The target is a dTTP/UTP pyrophosphatase from Alphaproteobacteria.

Target sequence: MIRDKYKLVLASSSERRLIILKRIGYIPDIIDVPNIKEDIYKNETPKAYVKRIAKEKAESVSQRHKNSFIIAADTVIFSGSKICGKVSHKDDAFKILKKLSGKKHRVYGGICVLSPNKNISLKSIVTQVSFRVINDQEIQDYLDTEEWIGKAGCYAIQGIASKFVKRINGNYDNVVGLSVIDADKMLKGIKV

Starting minibinder: MSIPELKFYLETLPHHIGLLKRQLKKETSKKQRKAIKKLIKKFQKWYKEIKAQLEEAERRANQ

Nothing here is measured in the lab: every structure and every effect on binding is a model's prediction.

True or false: a binder carrying L13→T and F43→E is predicted to outperform the starting design.

Result: False, it is predicted to underperform. The mutations replace a hydrophobic side chain in each of the binder's two helices with a polar one. Neither design settles into a reliable position on the target, so contacts cannot explain the difference. The starting design remains the parent, the best so far and the one that receives the next mutation.

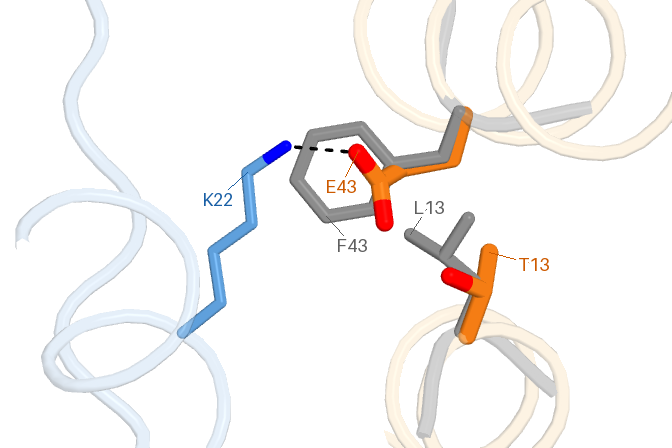
L13→T and F43→E near target K22, with the old binder overlaid on the new pose, old side chains in gray, new ones in orange and target residues in blue. The close-ups each come from a single predicted structure, whose polar contacts are dashed; the text goes by what most predictions agree on, which may be fewer bonds.

What does P14→A, in the binder's first helix, do to predicted binding?

Result: It strengthens it greatly. The binder now has a well-defined modelled pose, although A14 itself makes no consistent contact with the target. Proline lacks the backbone NH that a helix needs for hydrogen bonding, so alanine probably helps by letting this helix form regularly and present its other side chains. This design becomes the parent.

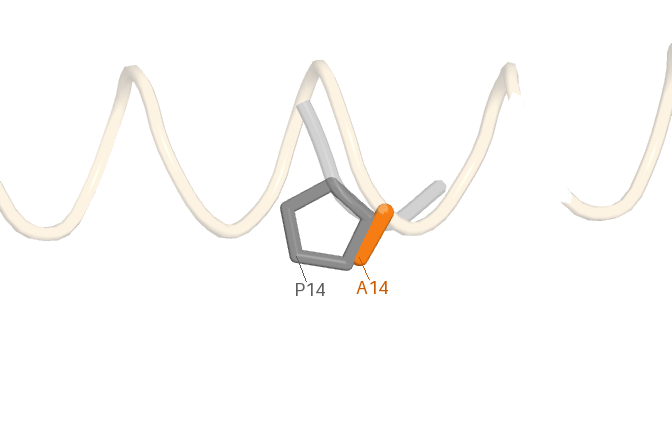
P14→A, with no target residue near enough to be drawn.

Does T12→G, also in the first helix, strengthen or weaken the modelled complex?

Result: It weakens it sharply. The parent's T12 rests against target L18, I19 and K22, whereas the glycine design cannot be placed with confidence. Glycine offers no side chain for packing and makes a helix more flexible, and either could account for the loss. T12 stays.

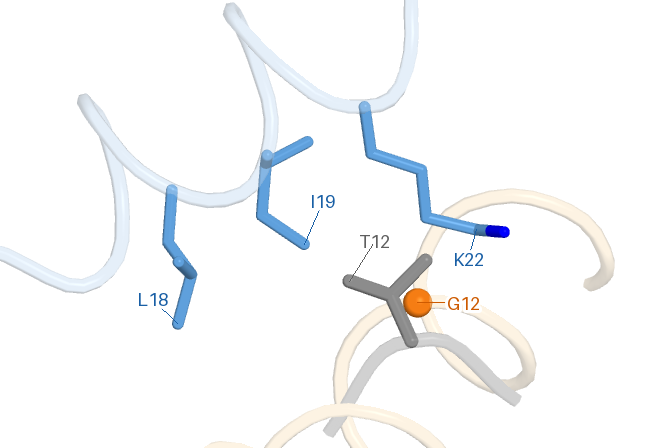
T12→G beside target L18, I19 and K22.

What do L19→M in the first helix and F43→Y in the second do to the predicted strength of the complex?

Result: They weaken it. Binder L19 touches target D29, and methionine reaches I30 and I31 as well. Y43 lies against the same target residues as F43: E15, L18 and I31. These contacts do not explain the decline, and the two mutations cannot be judged separately. Neither is kept.

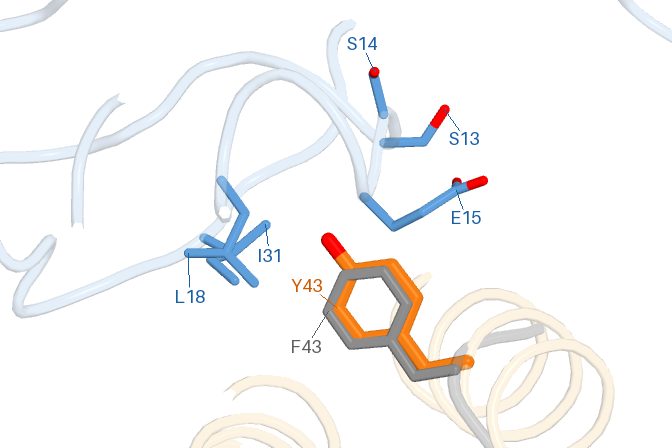
F43→Y with target S13, S14, E15, L18 and I31.

Would the model prefer a design with K31→E, in the binder's second helix, over the parent for engaging the target?

Result: No; neither is predicted to bind noticeably better. Lysine and glutamate both merely graze target N35, which is uncharged. Reversing a charge probably matters little at the fringe of the interface, and the parent is unchanged.

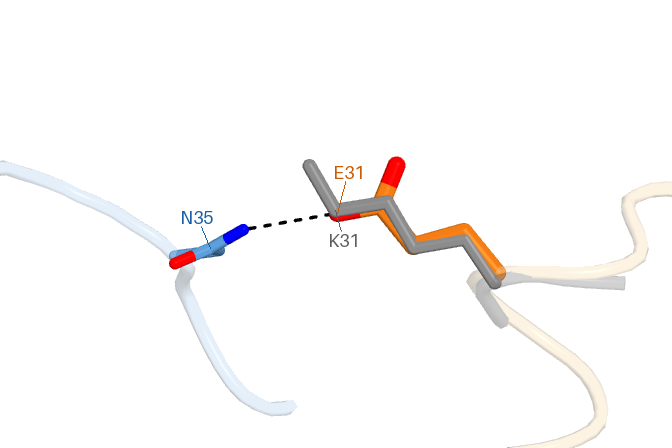
K31→E next to target N35.

Suppose someone swaps Q32→P and F43→L into the second helix. Is that an upgrade for predicted binding?

Result: No, a steep downgrade. In the parent, Q32 leans on target R64 and F43 covers target E15, L18 and I31. With both replaced, the binder has no dependable pose. Proline may distort the helix and leucine may fill the ring's space poorly, but their shares of the loss are unknown. Both are dropped.

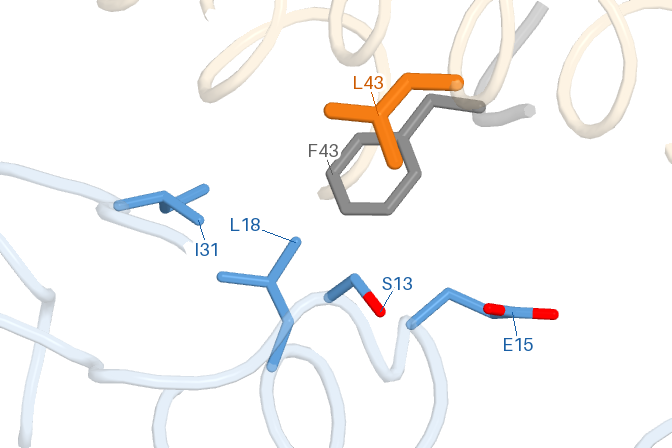
F43→L with target S13, E15, L18 and I31.

True or false: a design with E11→H in the first helix and K42→R in the second is expected to bind better than the parent.

Result: False, it is expected to bind less well. Binder position 11 only brushes target K22 either way. K42 forms a salt bridge with target E15 and a hydrogen bond to the backbone of target S13. Arginine keeps the bridge but loses that hydrogen bond, and brings its positive charge close to target R16 and K151. Binder Q32 also parts from target R64. Charge repulsion is a plausible cause, though a contribution from H11 cannot be excluded. The parent stands.

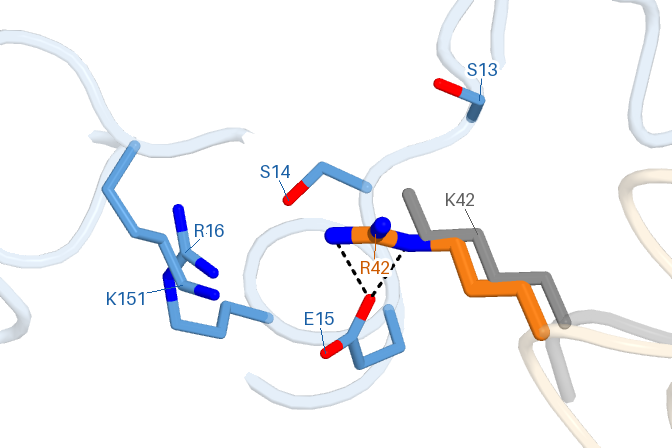
K42→R among target S13, S14, E15, R16 and K151.

What does L19→H, in the first helix, do to computed binding?

Result: It weakens it severely. Leucine sits against target D29, but with histidine the model finds no convincing placement for the binder. A flat, polar ring may fit poorly where a branched aliphatic side chain lies. L19 is retained.

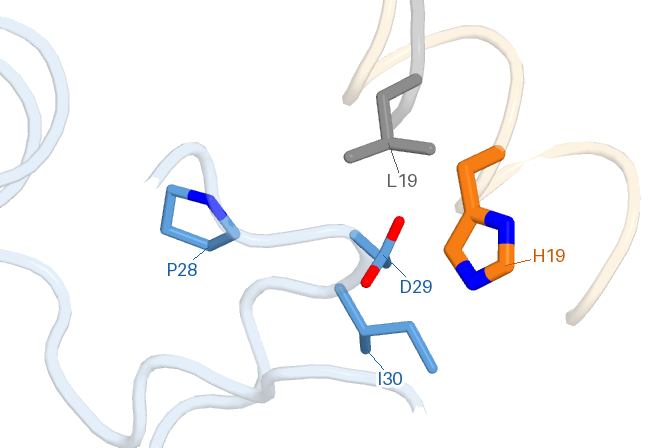
L19→H beside target P28, D29 and I30.

Does F43→H, in the second helix, strengthen or weaken the predicted complex?

Result: It weakens it by a wide margin. F43 packs against target E15, L18 and I31, and the histidine design has no trustworthy pose. This mutation tests position 43 alone, and suggests that a smaller, more polar ring cannot replace phenylalanine against the hydrophobic L18 and I31. F43 stays.

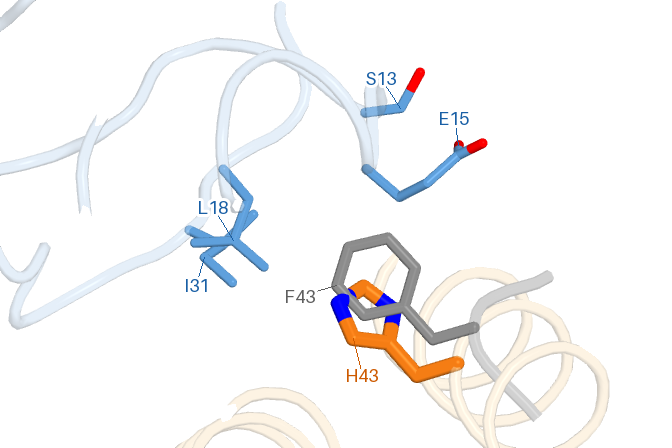
F43→H with target S13, E15, L18 and I31.

What does L19→F do to the strength of the modelled complex?

Result: It weakens it greatly. The parent's leucine touches target D29, while phenylalanine, like histidine, leaves the binder's placement uncertain. Since a nonpolar ring fares badly too, shape is a likelier problem than polarity alone. The parent keeps its leucine.

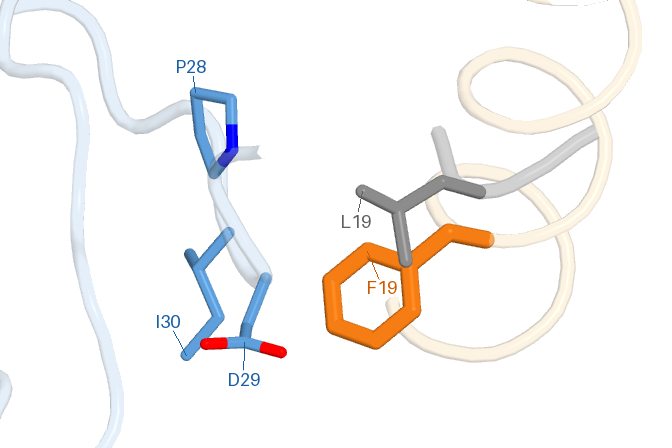
L19→F beside target P28, D29 and I30.

Would a design with H16→Y, in the first helix, be preferred over the parent for engaging the target?

Result: Yes, it is predicted to bind better. H16 contacts target L18 and I31. Tyrosine keeps both, extends to target P28 and forms a hydrogen bond with that residue's backbone. Elsewhere, binder Y9 gains a hydrogen bond to target E15. The larger ring appears to fill this hydrophobic patch more completely, and the design becomes the parent.

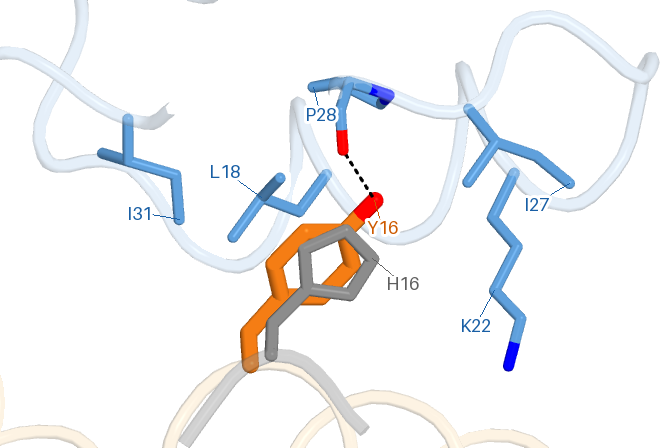
H16→Y with target L18, K22, I27, P28 and I31.

Suppose T12→F is introduced into the first helix. Does the model see an upgrade for binding?

Result: No, a major downgrade. In this parent, T12 packs against target I19 and K22, whereas phenylalanine meets L18 and K22. Binder F8 loses its contacts with target I19 and R23, and binder Y9 loses its hydrogen bond to target E15. New contacts from binder A35 to target V33 and from binder W46 to target I19 do not compensate. The bulky ring probably shifts the helix away from its close fit. T12 stays.

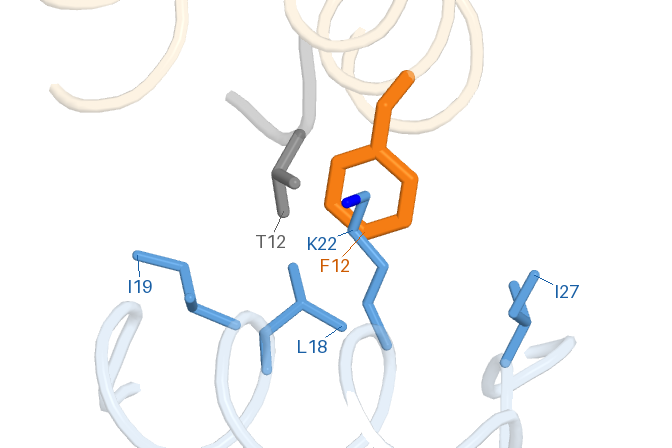
T12→F with target L18, I19, K22 and I27.

True or false: the T12→V design is predicted to outperform the parent.

Result: False, it is predicted to underperform. Valine is nearly the same shape as threonine, keeps the contacts with target I19 and K22, and adds L18. The contacts therefore leave the decline unexplained. Threonine's hydroxyl may matter, although no hydrogen bond from it to the target is seen. The parent is unchanged.

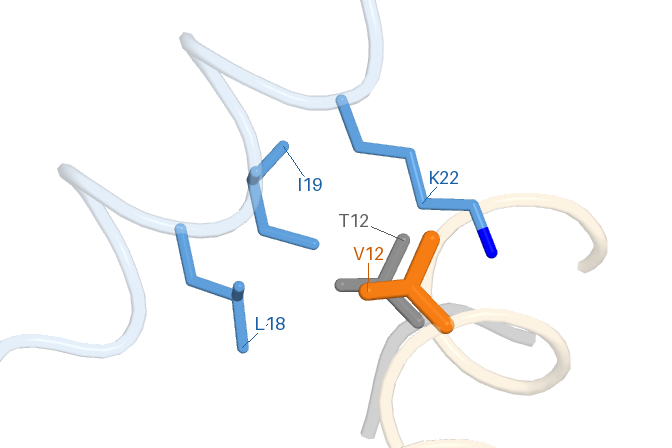
T12→V beside target L18, I19 and K22.

What does Y16→K, in the first helix, do to expected binding?

Result: It weakens it drastically. Tyrosine lies against target L18, P28 and I31 and hydrogen-bonds to the P28 backbone, but the lysine design has no reliable pose. A flexible, charged chain is probably a poor substitute for a ring on this hydrophobic surface. The mutation is discarded.

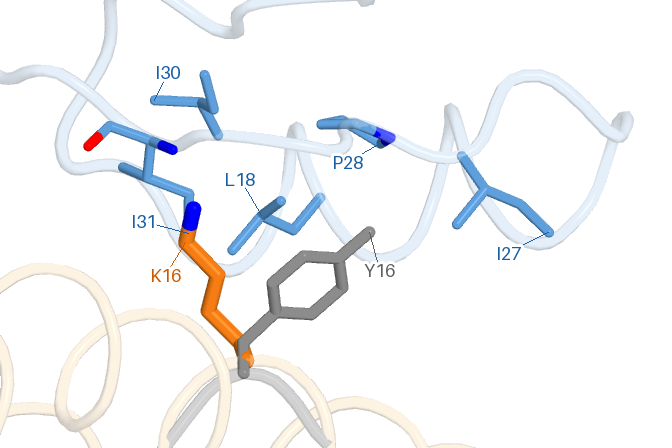
Y16→K, with the variant overlaid on the parent's pose near target L18, I27, P28, I30 and I31.

Does W46→R, in the second helix, strengthen or weaken the computed complex?

Result: It strengthens it. Tryptophan only packs against target E15, while arginine both packs against it and forms a salt bridge. Binder L13 also comes into contact with E15, though binder K42 gives up its own bridge to it and binder L19 leaves target D29. Arginine's positive charge likely suits this acidic neighbour better than a neutral ring does. This design becomes the parent.

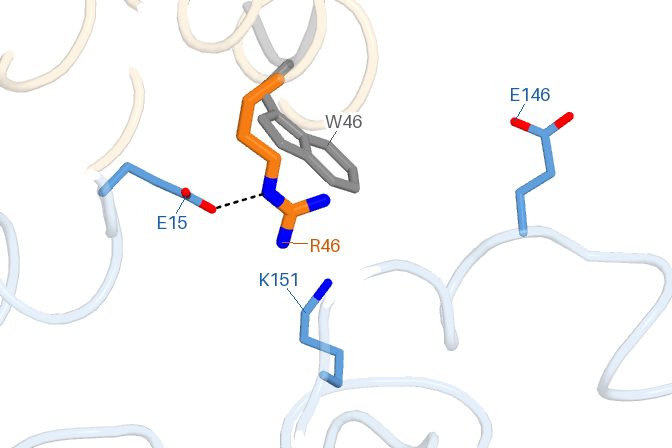
W46→R with target E15, E146 and K151.

What do Y16→F in the first helix and E27→Q in the binder's loop do to the predicted strength of the complex?

Result: They strengthen it. F16 loses tyrosine's hydrogen bond to the target P28 backbone, but still packs against L18, P28 and I31 and adds target I27. Binder L19 now touches target D29 and I31, and binder L20 reaches I31, while binder L39 and F43 lose contact with it. Binder position 27 has no lasting target contact before or after. Closer packing along the first helix may explain the gain, but neither mutation can be credited alone. Both are carried forward.

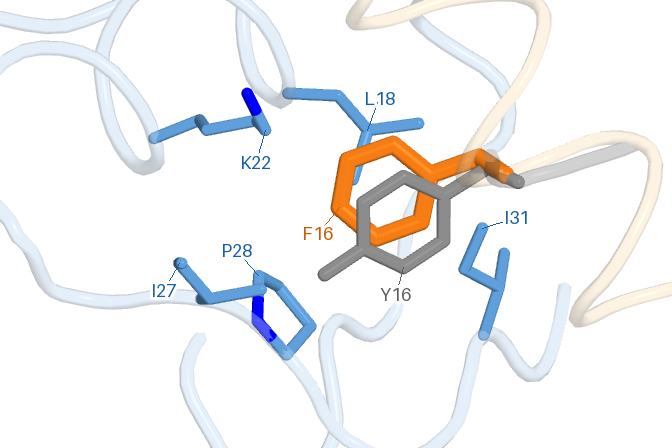
Y16→F with target L18, K22, I27, P28 and I31.

This design is the best overall. It differs from the start by P14→A, H16→F (by way of tyrosine), E27→Q and W46→R, and it is predicted to bind far better, with a confidently modelled interface.

Final sequence: MSIPELKFYLETLAHFIGLLKRQLKKQTSKKQRKAIKKLIKKFQKRYKEIKAQLEEAERRANQ

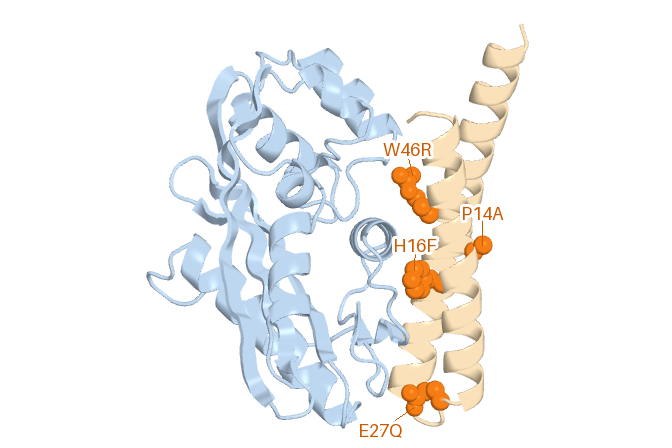
The whole final complex, with the target in pale blue, the binder in pale orange and side chains that differ from the start as orange spheres.

What does this target want from a binder? The predictions favor a proline-free first helix laid along the target's L18, I19 and K22 and its stretch from I27 to I31. Binder position 16 wants a large aromatic ring, phenylalanine or tyrosine, against target L18, P28 and I31. Position 12 does best with threonine and position 19 with leucine. Binder F8, H15 and L20 extend the packing, while Y9 hydrogen-bonds to target E15, E11 pairs with target K22 and Q23 bonds to the target I31 backbone, though their individual worth is untested.

On the second helix, the predictions favor phenylalanine at 43 against target E15 and L18, and arginine at 46 to pair with E15. Binder K42 bonds to the target S13 backbone, and K45 forms a salt bridge with target E146.

The predictions argue against glycine, valine or phenylalanine at binder position 12, lysine at 16, rings at 19 and histidine at 43. Proline at 32 and arginine at 42 are also suspect, although each appears only alongside another mutation.